Designing an antibody Fv against a biotin carboxyl carrier protein

The target was the biotin carboxyl carrier protein of acetyl-CoA carboxylase from the PVC group, possibly a single domain of it.

Target sequence: MVGTFYKSPSPDADAYVKVGDSVDEGTVICIIEAMKVMNQIKADKSGVIQRILVDDATPVEFGQGLFVIA

Starting Fv, numbered sequentially along each chain: VH: QVQLQESGPGLVKPSETLSLTCTVSGYPFDYGLIWGWIRQPPGKGLEWIGSIYGPTMTSYNPSLKTRVTISVDTSKNQFSLKLSSVTAADTAVYYCARTDKPSRSSSKKRRFDFGIWGQGTMVTVSS VL: QSALTQPPSASGSPGQSVTISCTGTSSDIGGNDYVSWYQQHPGKAPKLMIYEVSKRPSGVPDRFSGSKSGNTASLTVSGLQAEDEADYYCSSYVSKLIFVFGGGTKLTVL

Here is the predicted structure of the unmutated complex.
Amino acid sequence: MVGTFYKSPSPDADAYVKVGDSVDEGTVICIIEAMKVMNQIKADKSGVIQRILVDDATPVEFGQGLFVIA
Amino acid sequence: QVQLQESGPGLVKPSETLSLTCTVSGYPFDYGLIWGWIRQPPGKGLEWIGSIYGPTMTSYNPSLKTRVTISVDTSKNQFSLKLSSVTAADTAVYYCARTDKPSRSSSKKRRFDFGIWGQGTMVTVSS
Amino acid sequence: QSALTQPPSASGSPGQSVTISCTGTSSDIGGNDYVSWYQQHPGKAPKLMIYEVSKRPSGVPDRFSGSKSGNTASLTVSGLQAEDEADYYCSSYVSKLIFVFGGGTKLTVL
Repeated sequence: MVGTFYKSPSPDADAYVKVGDSVDEGTVICIIEAMKVMNQIKADKSGVIQRILVDDATPVEFGQGLFVIA
Repeated sequence: QVQLQESGPGLVKPSETLSLTCTVSGYPFDYGLIWGWIRQPPGKGLEWIGSIYGPTMTSYNPSLKTRVTISVDTSKNQFSLKLSSVTAADTAVYYCARTDKPSRSSSKKRRFDFGIWGQGTMVTVSS
Repeated sequence: QSALTQPPSASGSPGQSVTISCTGTSSDIGGNDYVSWYQQHPGKAPKLMIYEVSKRPSGVPDRFSGSKSGNTASLTVSGLQAEDEADYYCSSYVSKLIFVFGGGTKLTVL
């Protein structure tokens, strides 16, 4: 167990990204909360968000895929 | 049907911690909804205490923030309230509540209104 | 204290219409459309009557209607019936999981 996936900083805020968005390396794409720290996660490459693999507010594990970027 | 039931001691001594649990039945705990605690002193109005989204994202009423903790135990289908250092001013009926689900799946918009409430539990703070 | 201001009481005769106001600020009522109204009979939990300013949940009669203008939301109960006698609370979602409630209005049916 490593954390919780959040697509936005609050449920009333827009998600950082949605399917179809273009992103660059360094673009914030989600939050992973771990040990009470809300970590912004950044895209590791440029491309278009093809798929979001995880539901909002759900547990995630080390190495688990979160996005498909192409 | 989803049902919410508050439980906990009805009498708490001053300076102690008020501790309540809301048990969710009828459906599994839903992380994608907002869960809240609201209280009502006798003869007075409703006061929002705090809310939780997912297991860890919380907000609290500023007037209570230093004394309030809300948490989730998904293995027991429960979320809880702790209010420390209570006084007589904390005597109230305590309600747990959940936001409603969107009425139409095509919109996928989130609701920010409490559509489901527990029956409430009276907590008296007295020596 | 409540963040939203409601009249403490309102009254009407059976068949009449009554409007209850709820005044806030640009950061709550005026800031978005997440305004709700709750009905509470004595000894009972609140019941959602209106959400998103003017929408009715399933099972709520269309004689309950809501609106807002600027920083003031309104609940109108038309065709008053004896069972409408209750306390009514407005509520607003502000942002970031923060909710506020009005002080409540006791509606009496004469």

All structures and binding changes here were predicted by computer, and none was observed experimentally.

1. Heavy-chain F112L/light-chain Y93W decreased predicted affinity relative to the starting design. Heavy-chain F112, in CDR-H3, had packed against target P11 and D12, while light-chain Y93, in CDR-L3, had touched D12 and hydrogen-bonded to it. Leucine lacks the flat ring and tryptophan the hydroxyl, so either could have disturbed the hold on this target loop. The variant could not be placed reliably, and the start remained the working design.

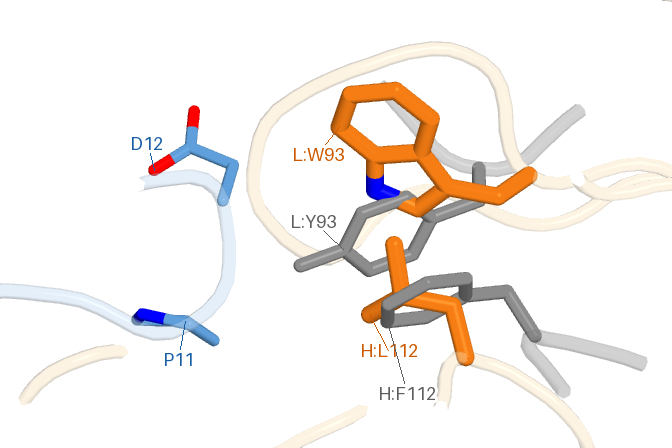
Heavy-chain F112L/light-chain Y93W beside target P11 and D12, with old side chains gray, new ones orange and target residues blue. Here and below, any dashes link polar atoms that lie close in one sampled model; only those that persist from model to model count as bonds in the text.

2. Light-chain K96R left predicted affinity essentially unchanged. Like lysine, arginine at this CDR-L3 position rested against target S10 and made a backbone hydrogen bond to target D12, although heavy-chain I34 lost contact with target P11. One long, positive side chain apparently served about as well as the other. The working design kept lysine.

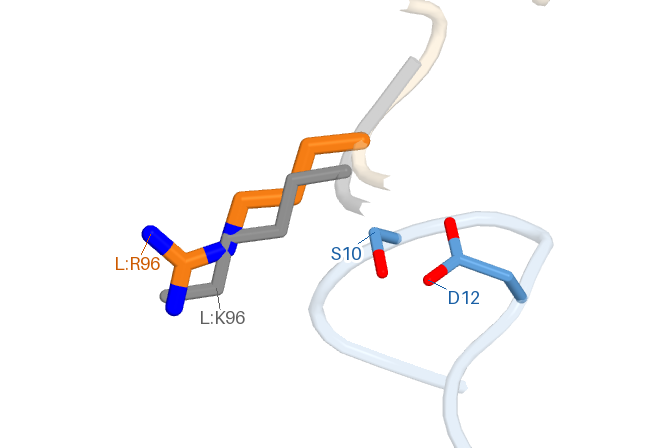
Light-chain K96R with target S10 and D12.

3. With heavy-chain G54M, predicted affinity decreased. This CDR-H2 glycine had only grazed target Y6 and A57, and the variant had no dependable binding position. Glycine takes little room and allows backbone angles that other residues resist, so methionine may have crowded the target or strained the loop. Glycine stayed.

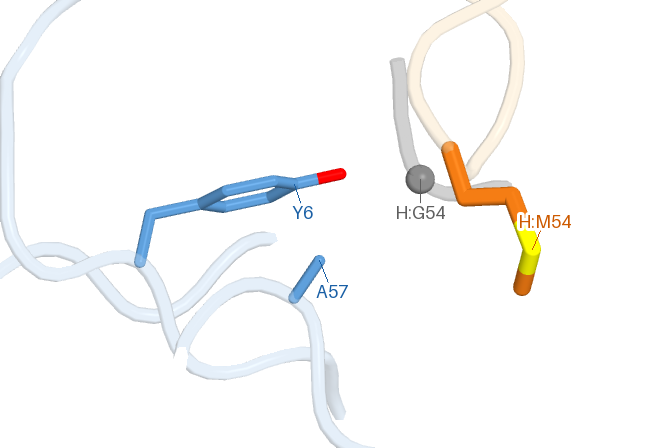
Heavy-chain G54M with target Y6 and A57.

4. Light-chain Y93Q/K96H lowered predicted affinity and was dropped. Both original CDR-L3 residues had hydrogen-bonded to target D12, with K96 also touching target S10. Glutamine offers no aromatic face, and histidine is shorter than lysine and mostly uncharged. Either might fit this acidic loop less well, but the new contacts were uncertain and the two effects could not be separated.

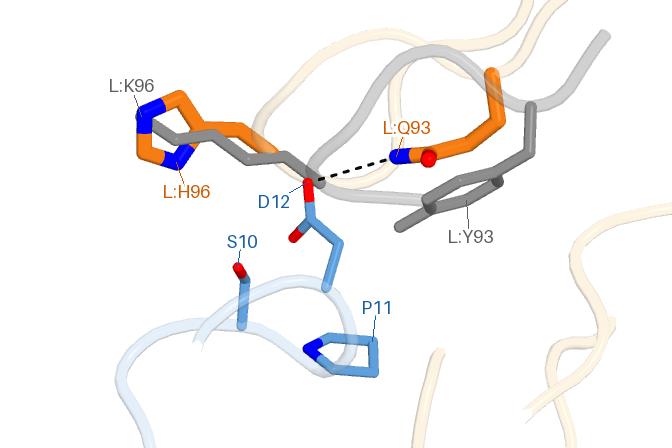
Light-chain Y93Q/K96H with target S10, P11 and D12.

5. Light-chain L97Y brought a decrease in predicted affinity. The CDR-L3 leucine had supplied a nonpolar surface for the ring of target P11. Tyrosine often pairs well with proline, but it may have been too long and rigid for a spot where several binder side chains already met. No trustworthy complex emerged, and leucine was retained.

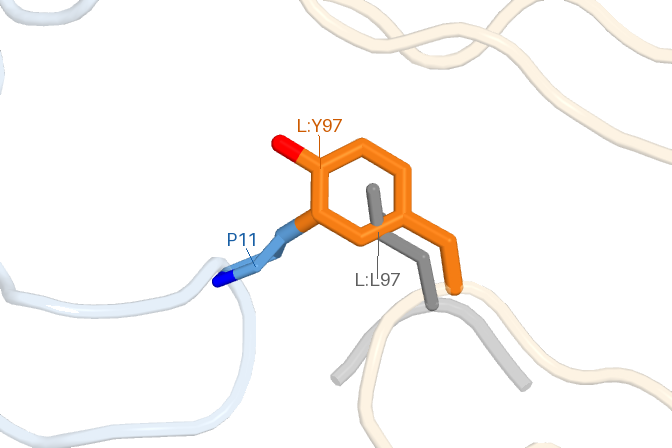
Light-chain L97Y with target P11.

6. Heavy-chain R110K increased predicted affinity. The CDR-H3 arginine had packed on target P11, hydrogen-bonded to its backbone and formed a salt bridge with target D56. Lysine kept only the packing and lay near the like charge of target K7. These contacts did not explain the gain, though they showed that a modelled salt bridge can be dispensable. The variant became the working design.

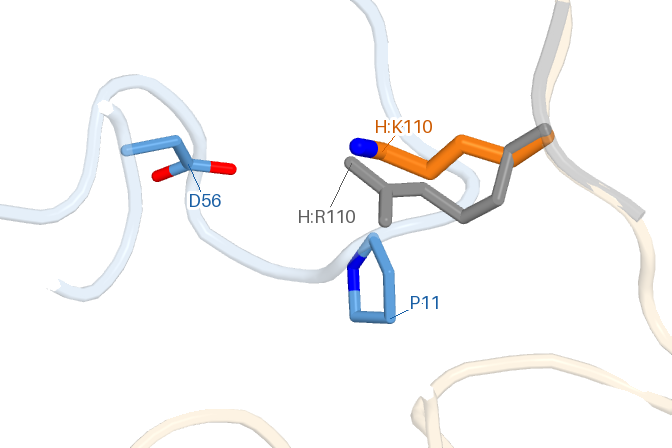
Heavy-chain R110K with target P11 and D56.

7. Predicted affinity decreased sharply with heavy-chain Y53T. This CDR-H2 tyrosine had lain against target Y6, P11, D56 and A57, with a hydrogen bond to D56 and a backbone hydrogen bond to Y6. Threonine retains a hydroxyl but is probably too short to span these separate stretches of the target. The variant found no convincing fit and was discarded.

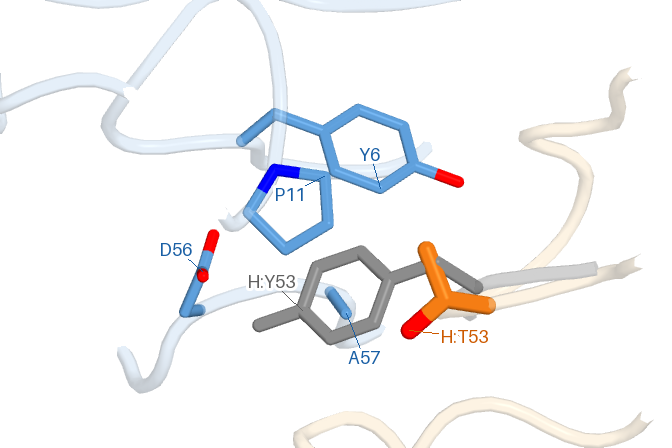
Heavy-chain Y53T laid onto the earlier design's pose, with target Y6, P11, D56 and A57.

8. Heavy-chain T56I reduced predicted affinity. In CDR-H2, threonine had hydrogen-bonded to the target strand residues Y6 and E33, packed against E33 and made a further backbone bond to Y6. Isoleucine is similarly branched but larger and has no hydroxyl, which likely made it a poor neighbour for the glutamate. Its placement was uncertain, and threonine remained.

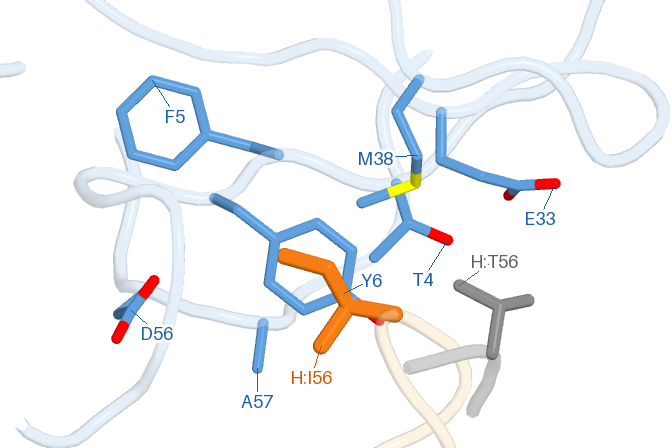
Heavy-chain T56I laid onto the earlier design's pose, with target residues including T4, Y6, E33 and M38.

9. Light-chain Y93W, this time alone, caused a large decrease in predicted affinity. Tyrosine had both touched and hydrogen-bonded to target D12, whereas the tryptophan variant could not be positioned with confidence. Tryptophan can donate a hydrogen bond, but from a different point on a bulkier ring, so tyrosine's geometry probably mattered. This substitution may also have contributed to the loss in step 1, and it was again set aside.

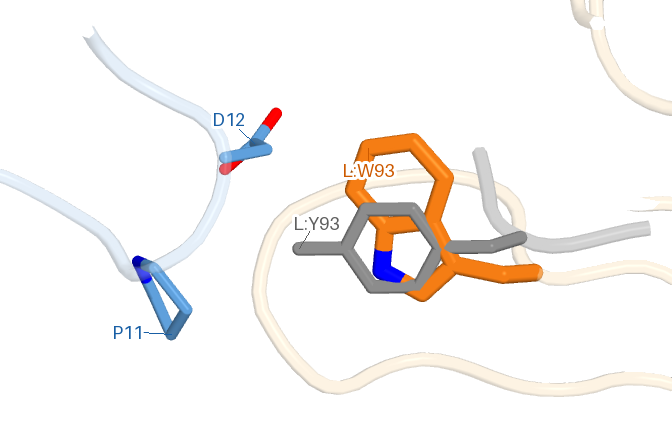
Light-chain Y93W with target P11 and D12.

10. Heavy-chain Y31L/R104P raised predicted affinity. The CDR-H1 tyrosine had packed against target A57 and P59, while leucine merely brushed A57. Position 104, in CDR-H3, made no lasting target contact as either arginine or proline. Proline may have stiffened that loop, but the contacts did not account for the increase, and neither substitution could be credited alone. Both entered the working design.

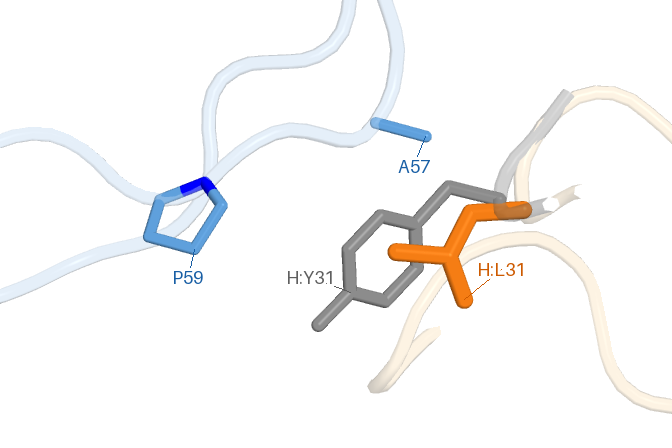
Heavy-chain Y31L with target A57 and P59.

11. For heavy-chain K110Y, the decrease in predicted affinity was large. Lysine had packed against target P11, as arginine had before it, while tyrosine gave no reliable bound arrangement. This CDR-H3 position seemed to suit a flexible, positive side chain near the target's aspartates better than a rigid, neutral ring. Lysine was kept.

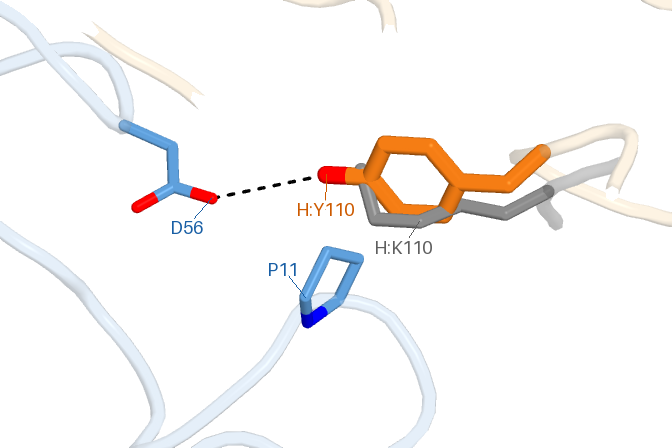
Heavy-chain K110Y with target P11 and D56.

12. Heavy-chain G32K gave an increase in predicted affinity. The CDR-H1 glycine had made no consistent contact, but lysine reached target D55 and formed a salt bridge, a plausible source of the gain. CDR-H2 contacts shifted too: heavy-chain P55 picked up target A57, heavy-chain Y53 lost it, and heavy-chain M57 gained target M38. The substitution was carried forward.

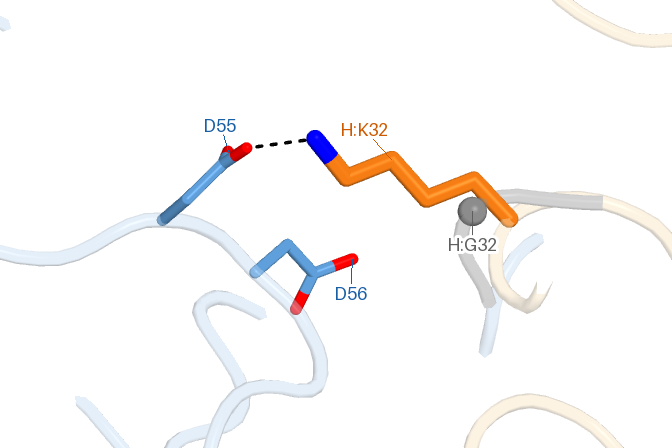
Heavy-chain G32K with target D55 and D56.

13. Heavy-chain G54K decreased predicted affinity steeply. Glycine had sat just within reach of target Y6 and A57, and the lysine variant had no credible placement. Together with methionine in step 3, this suggested that a long side chain, charged or not, did not fit this part of CDR-H2. The working design was unchanged.

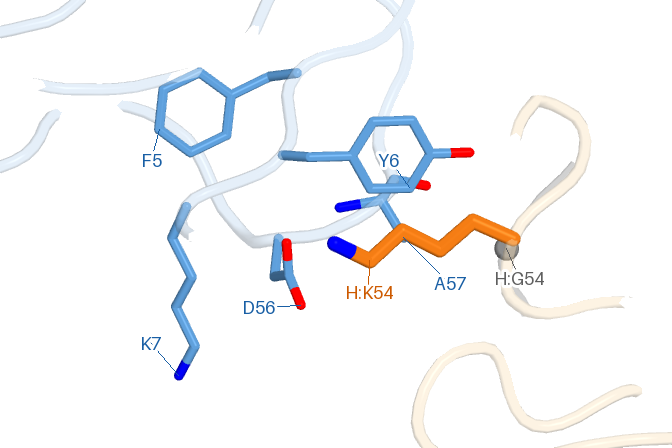
Heavy-chain G54K laid onto the earlier design's pose, with target residues including Y6, K7, D56 and A57.

14. Predicted affinity increased with heavy-chain F29Y. Neither residue at this CDR-H1 position touched the target consistently, so the interface offered no direct explanation. The added hydroxyl might have influenced how the loop sat on the antibody, but that was conjecture. Tyrosine joined the working design.

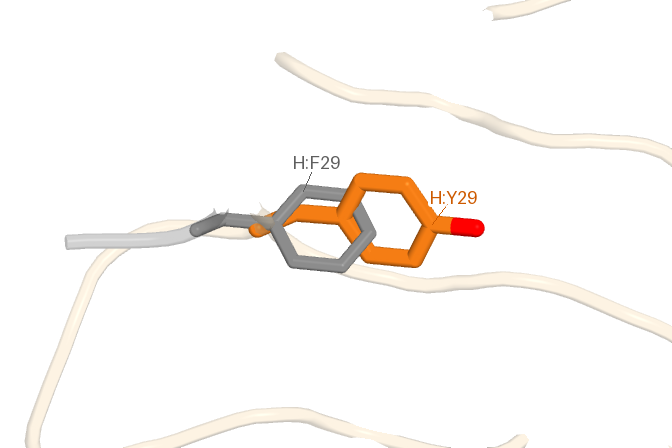
Heavy-chain F29Y, with no target residue close enough to be drawn.

15. Heavy-chain T56G produced a large drop in predicted affinity. Glycine made only glancing contact with target Y6 and E33, where threonine had formed hydrogen bonds, and neighbouring heavy-chain M57 lost its backbone bond to Y6. Since both glycine and isoleucine fared worse, threonine's hydroxyl was probably important, perhaps along with its support of the loop's shape. Threonine stayed.

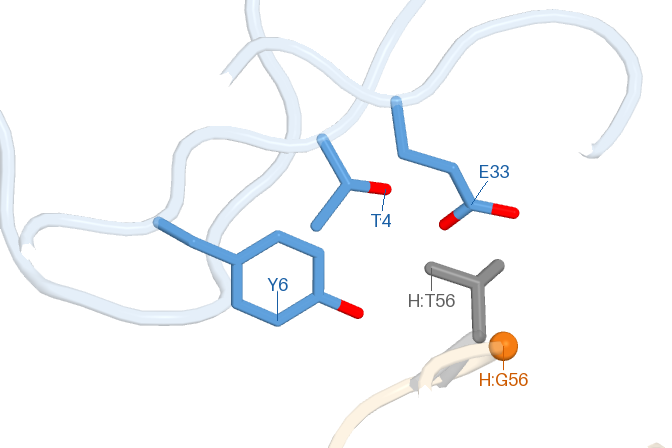
Heavy-chain T56G with target T4, Y6 and E33.

16. Heavy-chain M57E greatly decreased predicted affinity. This CDR-H2 methionine had nestled against target Y6, P9, S10 and M38, with its backbone hydrogen-bonded to Y6. Glutamate would put a charge into that largely nonpolar patch, probably at a high cost in lost hydration. The variant's position could not be established, and it was not kept.

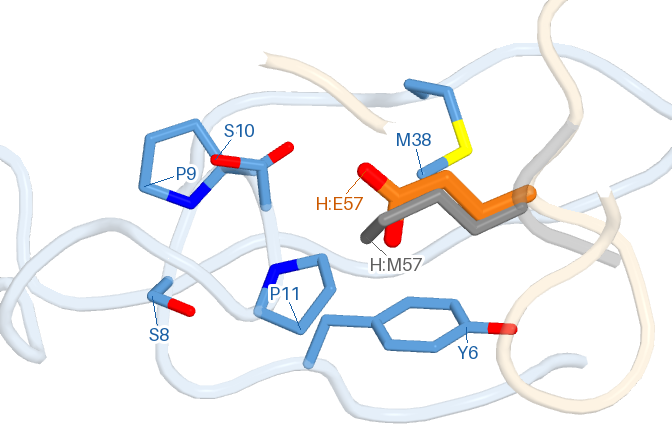
Heavy-chain M57E laid onto the earlier design's pose, with target residues including Y6, P9, S10 and M38.

17. With heavy-chain F112S, predicted affinity fell sharply. The CDR-H3 phenylalanine had covered target P11 and D12, whereas serine maintained no contact with the target. The small polar side chain presumably could not replace the ring's broad packing surface, so phenylalanine remained.

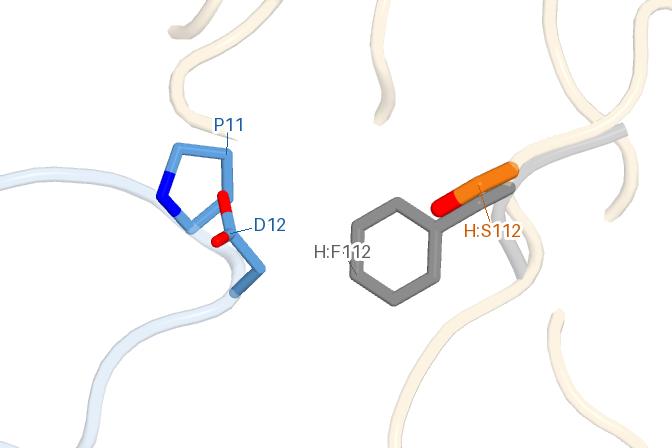
Heavy-chain F112S with target P11 and D12.

The best design overall was the working design from step 14, carrying heavy-chain F29Y/Y31L/G32K/R104P/R110K and the original light chain. Its predicted affinity was far higher than that of the start, and its interface was modelled with confidence.

Final sequence: VH: QVQLQESGPGLVKPSETLSLTCTVSGYPYDLKLIWGWIRQPPGKGLEWIGSIYGPTMTSYNPSLKTRVTISVDTSKNQFSLKLSSVTAADTAVYYCARTDKPSPSSSKKKRFDFGIWGQGTMVTVSS VL: QSALTQPPSASGSPGQSVTISCTGTSSDIGGNDYVSWYQQHPGKAPKLMIYEVSKRPSGVPDRFSGSKSGNTASLTVSGLQAEDEADYYCSSYVSKLIFVFGGGTKLTVL

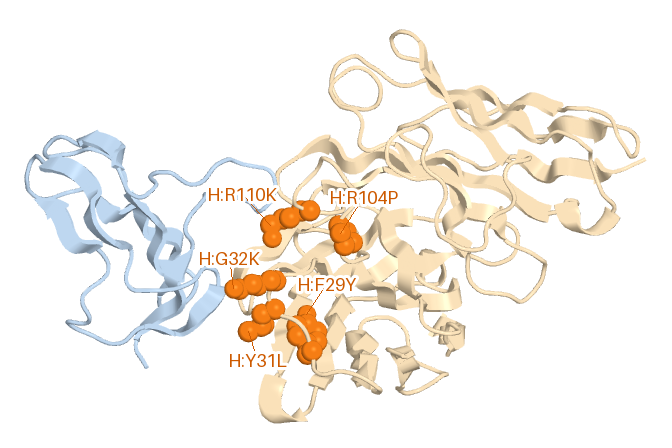
The whole final complex, with the target pale blue, the binder pale orange and side chains that differ from the start shown as orange spheres.

The predictions favored a binder that enclosed the target loop around P11 and D12. Heavy-chain I34, Y53, K110 and F112 and light-chain L97 all packed on the proline. This site preferred an aromatic ring at heavy-chain 112, a flexible positive residue at heavy-chain 110 and leucine over tyrosine at light-chain 97. Target D12 was best served by tyrosine at light-chain 93, with lysine or arginine at light-chain 96.

Around target Y6, the predictions favored an intact CDR-H2: heavy-chain Y53 reaching to target D56, G54 staying small, P55 resting on target T4 and A57, T56 hydrogen-bonding to target Y6 and E33, and nonpolar M57 lying against target P9 and M38. Lysine at heavy-chain 32 added a salt bridge to target D55, while the other retained substitutions had no clear explanation in the contacts.

The changes to avoid, by these predictions, were long side chains at heavy-chain 54, loss of the hydroxyl at heavy-chain 56, a negative charge at heavy-chain 57, small residues at heavy-chain 53 or 112, and bulkier rings at heavy-chain 110 or light-chain 93 and 97.